How can a small protein fit a surface where oily and charged side chains lie side by side? This site on a DUF4367 domain-containing protein from Bacillaceae mixes aromatic, acidic and basic residues, so a partner must cover nonpolar surface without burying unpaired charges.

Target sequence: MMIYKMFIIGVLSLSIAPAAYANFDNAETQKAMFDLGYESVYDALKESNSYFKREIELPIQIPPLPFTHVLGRFNEKNGSFEIEYLNQNFSPYRITVFQKKSEIQWNENNATQTFTLNDGSKGSYFAKKPHMKSRNYFSFEKNGWKYFISVHPDVSDVITPELLVEIANSIN

Starting 80-residue minibinder: MENLSVKELELLLEVLEPVIKFKKKDDEKKVEKILKKFLKDKDDISEEVVEYMQEFSYEPLIESLELYDDVKREYLIKKS

Here is the predicted structure of the unmutated complex.
């Protein structure tokens, strides 16, 4: 923990003056995440695997962005497993996984682009217009799971639809 | 949504709460009443809130559930 925080502070100090110290304090974000039920990814996976009686399959590739925290949540009400990737108080990237049989869906009519994944299945990308503040999404199904990836608009030029296809193809 | 006021975040939470409770029919009238009240006080409503209002659905969509969680997180941060 201390080395992790020292590394992030060191990176910001090399690039940024005293304003970086004011932006480093995210105690409110950390508390908000815990109040929402987030915990270690390992503990959340255990809860999910116990509930579903099946292991969640996760992509092994992650976006090339600086993350300070990676938190997980098993949301029993929704029947979903969630991973939140944070850079201090910024949340650029989230994965949500739920069963194919779940009543929770995404609105495929809003898809702006579709892709064929390596296993022949469809991946759907949901782009917002450039002036909008809402997130971009990528969705696909694999091995009886539904995956919904959520991307903050500020990192959409890094987390492109093509990268999201690579991430989806990295499962198994 | 980092730019939204606490009042705007509270509105979005009230509007989105029926979606996360899966009680669409009974709560549609509540949401309509809330929206009419907000339209009287347009000065307090940013274009970003209007965009979210136009895109949400009463269906159990993951997009709406995620929007609720994002709004709730920002509310907790700003309230604390």
């Amino acid at each position: 923990m201390m080395i992790y925080k020292m590394f992030i502070i060191g990176v910001l100090s090399l690039s940024i003056a005293p304003a970086a110290y004011a932006n480093f304090d995210n105690a409110e974000t950390q508390k908000a995440m815990f109040d929402l039920g987030y915990e270690s990814v390992y503990d959340a996976l255990k809860e999910s695997n116990s509930y579903f009686k099946r292991e969640i399959e996760l992509p092994i590739q992650i976006p090339p962005l600086p993350f300070t925290h990676v938190l997980g949540r098993f949301n029993e009400k929704n029947g979903s497993f969630e991973i939140e990737y944070l850079n201090q108080n910024f949340s650029p990237y989230r994965i949500t996984v739920f069963q194919k049989k779940s009543e929770i869906q995404w609105n495929e009519n809003n898809a702006t682009q579709t892709f064929t994944l390596n296993d022949g299945s469809k991946g759907s990308y949901f782009a917002k217009k450039p002036h909008m503040k809402s997130r971009n999404y990528f969705s696909f199904e694999k091995n009886g799971w539904k995956y919904f990836i959520s991307v903050h608009p500020d990192v959409s030029d890094v987390i492109t639809p093509e990268l999201l296809v690579e991430i989806a193809n990295s499962i198994n | 949504m980092e730019n939204l006021s606490v009042k705007e975040l509270e509105l979005l939470l009230e509007v989105l709460e029926p979606v996360i409770k899966f009680k669409k029919k009974d709560d549609e009238k509540k949401v309509e009443k809330i929206l009419k009240k907000f339209l009287k006080d347009k000065d307090d409503i940013s274009e970003e809130v209007v965009e979210y209002m136009q895109e949400f659905s009463y269906e159990p969509l993951i997009e709406s559930l995620e929007l609720y969680d994002d709004v709730k997180r920002e509310y907790l941060i700003k309230k604390s």

Every structure and change in binding here is computed, not measured. Each step is compared with the working design, the best so far.

## Step 1: Binder position 69

With proline in place of Asp69, which way does binding move?

Prediction: Sharply downward. Asp69, in helix 4, forms a salt bridge with target Arg73, though it sits near target Glu82. The variant cannot be placed reliably and is dropped. Proline removes the charge and probably disrupts the helix.

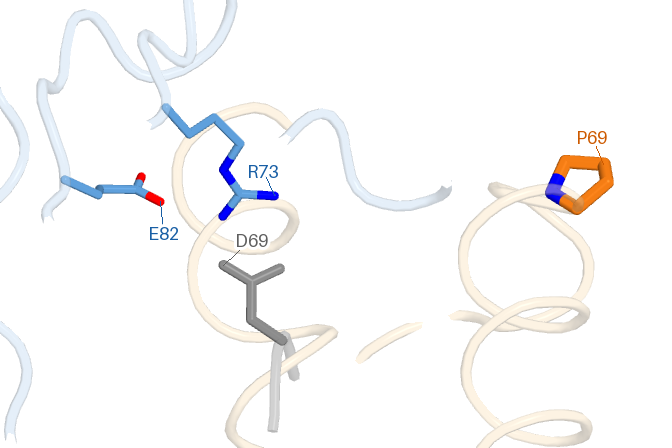
Proline (orange) in place of Asp69 (gray), overlaid on the earlier pose, with target Arg73 and Glu82 (blue). Only one of the repeated predictions is pictured each time, with dashes for its possible hydrogen bonds; only those that persist from model to model count as bonds in the text.

## Step 2: Binder position 52

With asparagine in place of Tyr52, does the design bind more or less avidly?

Prediction: Less avidly. Tyr52, in helix 3, rests against target Ser134. Asparagine meets target Met132 instead, while binder Glu51 loses that contact. The larger ring may fit this loop better, and it stays.

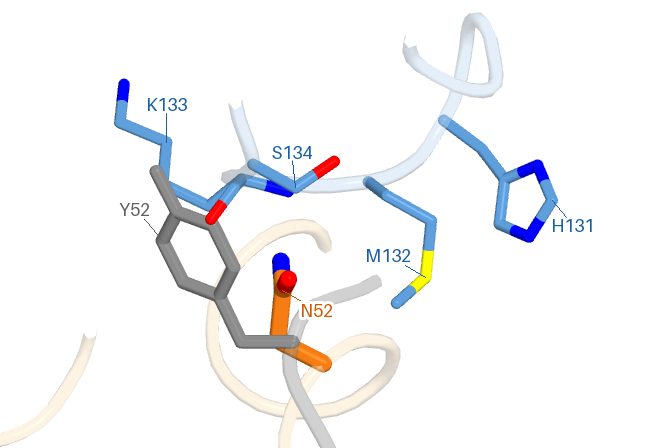
Asparagine in place of Tyr52, with target His131, Met132, Lys133 and Ser134.

## Step 3: Binder position 60

What happens to binding with lysine in place of Pro60?

Prediction: It is roughly unchanged. This loop position loses its backbone hydrogen bond to target Gln105. Elsewhere, target Lys133 gains binder Glu51 and Glu55 as partners but loses Glu48. Gains and losses may cancel, and proline stays.

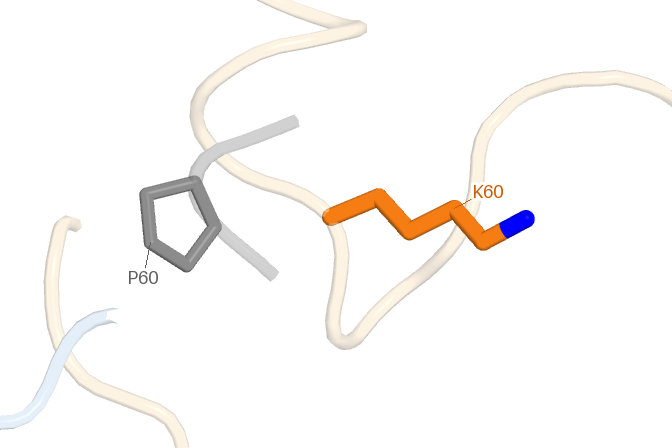
Lysine in place of Pro60, old binder overlaid on the new pose, with no target residue close enough to draw.

## Step 4: Binder positions 55 and 65

Would glutamine in place of Glu55 and glutamate in place of Leu65 make the binder better?

Prediction: Probably, yes. In helix 3, Glu55 only grazes the target, whereas glutamine lies against target Met132 and Lys133 and hydrogen-bonds to the latter's backbone. In helix 4, position 65 trades contact with target Ile104 for a hydrogen bond to target Asn78. Salt bridges form elsewhere as contacts with target Gln105 disappear. Both changes carry forward, their separate contributions unknown.

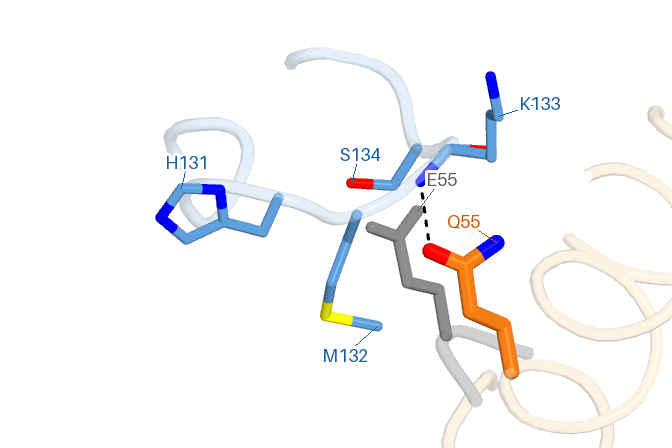
Glutamine in place of Glu55, old binder overlaid on the new pose, with target His131 through Ser134.

## Step 5: Binder positions 72 and 73

Which way does binding go with glutamate in place of Lys72 and glutamine in place of Arg73?

Prediction: Steeply downward. In helix 4, Lys72 leans on target Leu36 and Arg73 on target Met33. The variant finds no dependable placement and is dropped. Losing long, positive side chains may be responsible.

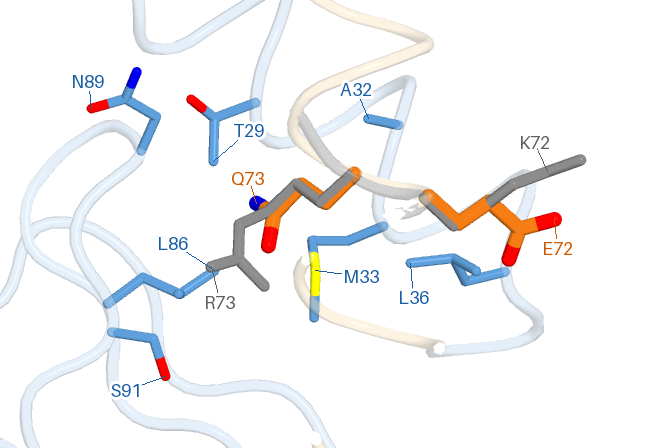
Glutamate and glutamine in place of Lys72 and Arg73, overlaid on the earlier pose, with target Met33, Leu36 and neighbors.

## Step 6: Binder positions 72 and 73

Is binding more or less avid with tryptophan in place of Lys72 and threonine in place of Arg73?

Prediction: Far less avid. Again the placement is too uncertain to say what becomes of the contacts with target Leu36 and Met33. No acid is introduced here, so added negative groups cannot explain both results. The original pair stays.

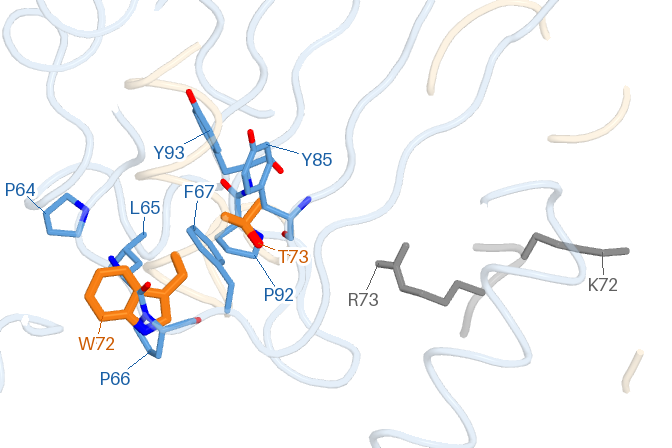
Tryptophan and threonine in place of Lys72 and Arg73, overlaid on the earlier pose, with target residues including Phe67, Tyr85 and Tyr93.

## Step 7: Binder positions 77 and 80

What happens with tyrosine in place of Ile77 and alanine in place of Ser80?

Prediction: Binding gets weaker. Tyrosine, late in helix 4, keeps isoleucine's contact with target Asn89. Both new residues press against target Glu28, which the terminal serine only brushed. Salt bridges appear elsewhere, while binder Glu51 loses its bridge to target Lys133. These contacts do not clearly explain the decline, and neither change is kept.

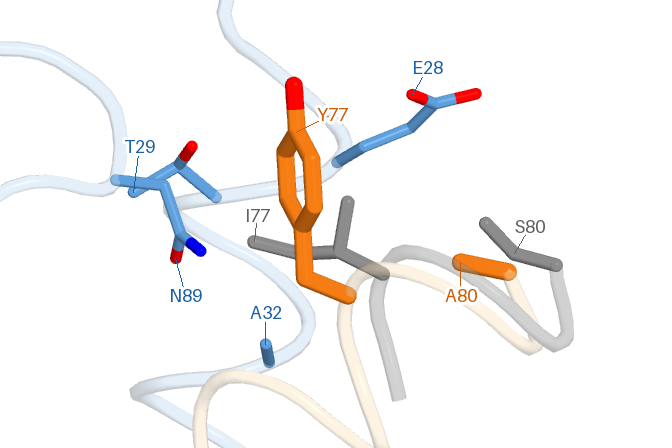
Tyrosine and alanine in place of Ile77 and Ser80, with target Glu28, Thr29, Ala32 and Asn89.

## Step 8: Binder positions 48 and 52

Would aspartate in place of Glu48 and isoleucine in place of Tyr52 improve the binder?

Prediction: Probably not; it looks worse. Both helix 3 positions still touch target Lys133, but position 48 loses its salt bridge, perhaps because aspartate is shorter. Either change could be responsible, and both are dropped.

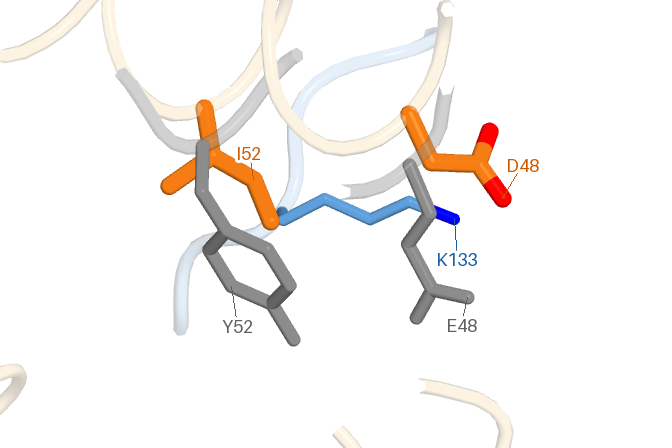
Aspartate and isoleucine in place of Glu48 and Tyr52, with target Lys133.

## Step 9: Binder position 60

In which direction does glutamate in place of Pro60 move binding?

Prediction: Downward. Neither residue holds a lasting target contact, but the binder shifts, separating its Glu48 from target Lys133 and its Ile62 from target Thr96. Binder Asp69 also nears the like-charged target Glu84. The harm seems indirect, and proline stays.

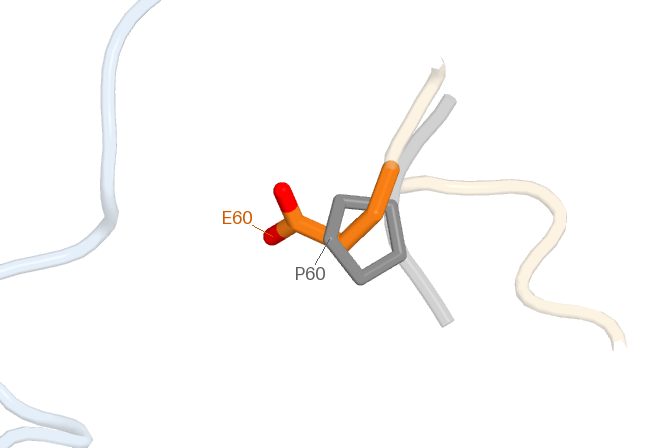
Glutamate in place of Pro60, with no target residue close enough to draw.

## Step 10: Binder position 59

With phenylalanine in place of Glu59, does the design bind more or less avidly?

Prediction: More avidly. The loop glutamate has no consistent partner, whereas phenylalanine settles against target Met132, plausibly because aromatic rings pair well with methionine. Binder Gln55 adds a hydrogen bond to the backbone of target His131. Phenylalanine joins the working design.

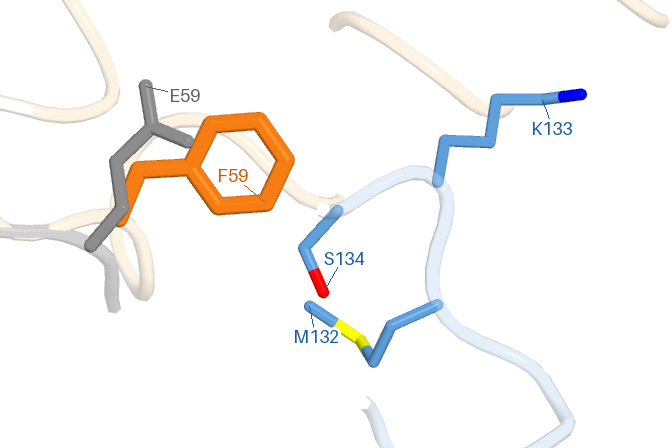
Phenylalanine in place of Glu59, with target Met132, Lys133 and Ser134.

## Step 11: Binder position 62

What does leucine in place of Ile62 do to binding?

Prediction: Very little. Early in helix 4, both side chains touch target Trp106 and Phe148, with leucine exchanging target Thr96 for Phe98. This hydrophobic patch apparently accepts either shape. Isoleucine stays.

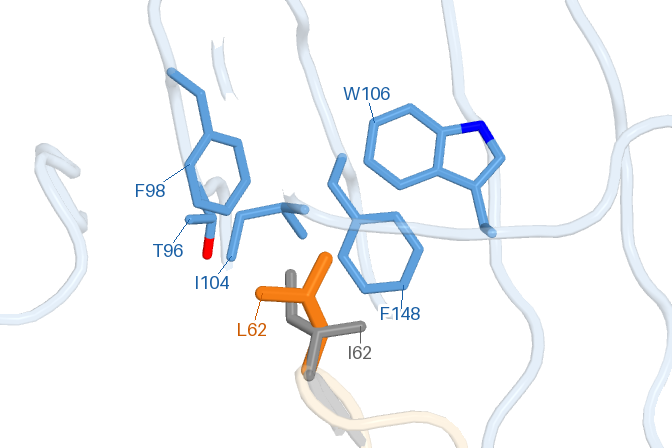
Leucine in place of Ile62, with target Thr96, Phe98, Ile104, Trp106 and Phe148.

## Step 12: Binder position 60

Would glutamate in place of Pro60 make the current working design better?

Prediction: Probably, yes. Proline now touches target Trp106; glutamate keeps that contact and hydrogen-bonds to the backbone of target Asn107. Binder Phe59 also reaches target Lys133 and Ser134. Only Phe59 distinguishes this sequence from step 9's, suggesting that it positions the loop where glutamate is useful. The change is kept.

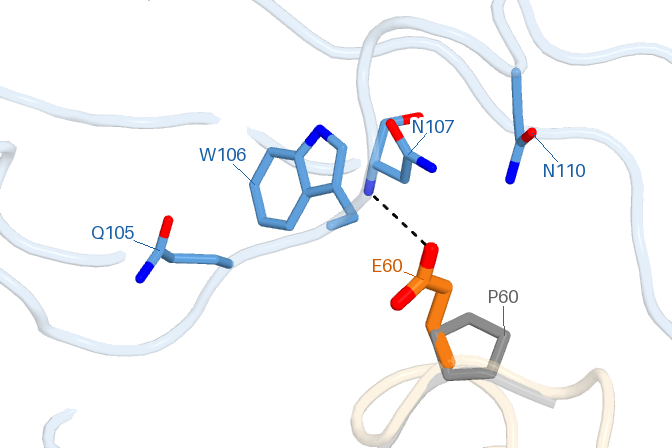
Glutamate in place of Pro60, with target Gln105, Trp106, Asn107 and Asn110.

## Step 13: Binder position 72

Which way does binding move with isoleucine in place of Lys72?

Prediction: Sharply downward. Isoleucine still touches target Leu36, but the binder shifts, losing contacts with target His131 and Lys133. Lysine stays. Every variant lacking it fares far worse, suggesting that its charge or flexible length matters beyond that one contact.

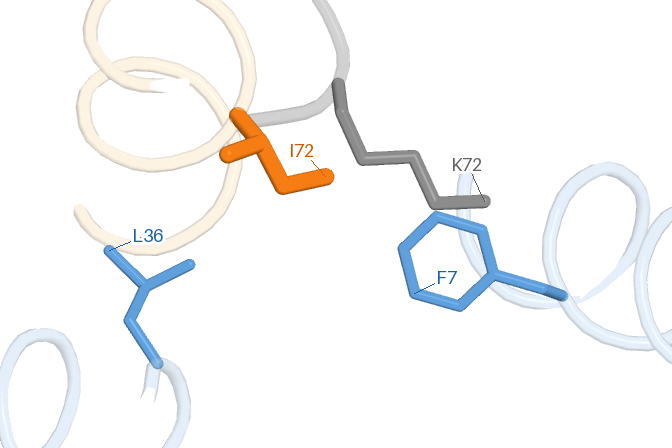
Isoleucine in place of Lys72, with target Phe7 and Leu36.

## Step 14: Binder position 66

Is binding more or less avid with alanine in place of Glu66?

Prediction: Less avid. Glu66, in helix 4, lies along target Arg94 and hydrogen-bonds to target Ser150. Alanine scarcely reaches the arginine and cannot make that bond, which likely explains the decline. Glutamate stays.

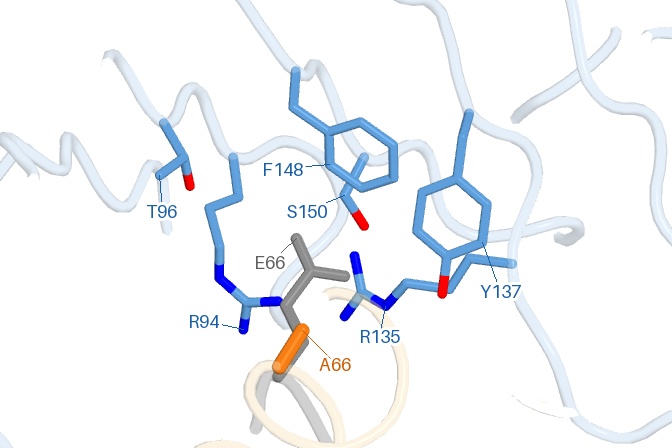
Alanine in place of Glu66, with target Arg94, Tyr137, Ser150 and neighbors.

## Step 15: Binder position 24

What happens to binding with arginine in place of Lys24?

Prediction: It improves. From helix 1, lysine only skims target Asn78. Arginine hydrogen-bonds to it and rests against target Lys77. Its longer reach and broad hydrogen-bonding group seem to outweigh the nearby like charge. Arginine carries forward.

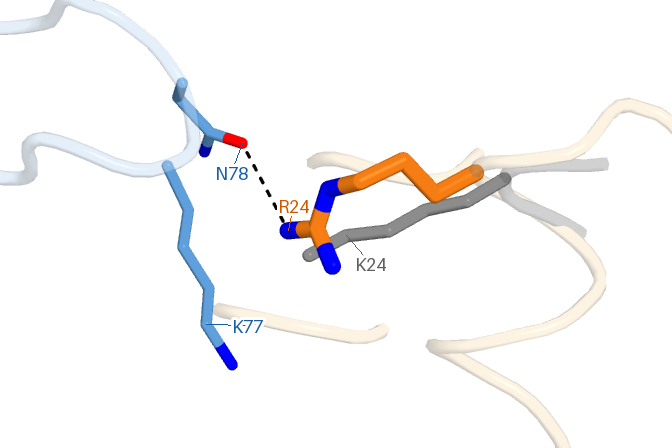
Arginine in place of Lys24, with target Lys77 and Asn78.

## Step 16: Binder positions 2 and 28

Would phenylalanine in place of Glu2 and aspartate in place of Glu28 improve the binder?

Prediction: Probably not; it looks unchanged. These positions, in the opening loop and helix 2, make no persistent target contact before or after. Neither change is kept.

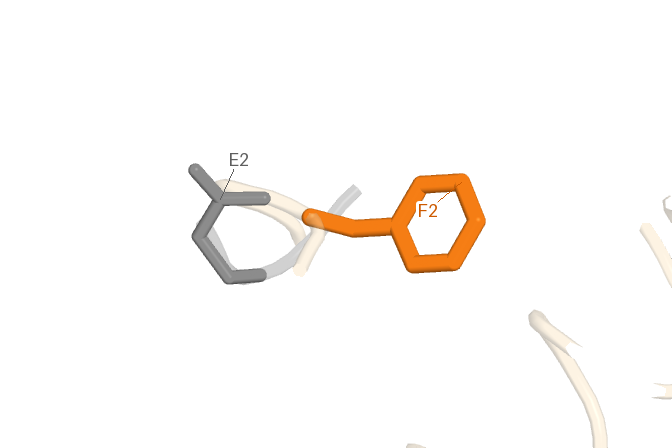
Phenylalanine in place of Glu2, with no target residue close enough to draw.

## Which design comes out best?

The design from step 15 carries Arg24, Gln55, Phe59, Glu60 and Glu65. It is predicted to be far better than the start, with a confidently modelled interface.

Its sequence: MENLSVKELELLLEVLEPVIKFKRKDDEKKVEKILKKFLKDKDDISEEVVEYMQQFSYFELIESEELYDDVKREYLIKKS

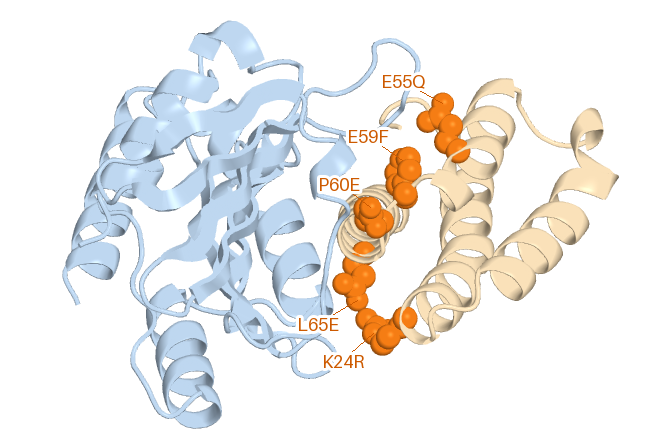
The final complex, target pale blue and binder pale orange, with side chains that differ from the start as orange spheres.

## What does this target want from a binder?

Along binder helix 4, the predictions favor isoleucine or leucine at 62 against the target's aromatic patch, glutamate at 66 reaching target Ser150, and aspartate at 69 facing target Arg73 and Arg94. They favor keeping binder Lys72 beside target Leu36, and perhaps binder Arg73, which is never changed alone.

Around that helix, they favor phenylalanine at 59 against target Met132, glutamate at 60 once that ring is present, and arginine at 24 reaching target Asn78. Binder Gln55 and Glu65 are favored as a pair, each supplying a hydrogen bond to a target loop, as is keeping binder Glu48 and Tyr52 beside target Lys133.

They disfavor proline at 69, replacing Lys72, and smaller side chains at 52 or 66. Extra contacts alone, as at the binder's tail, do not ensure better predicted binding.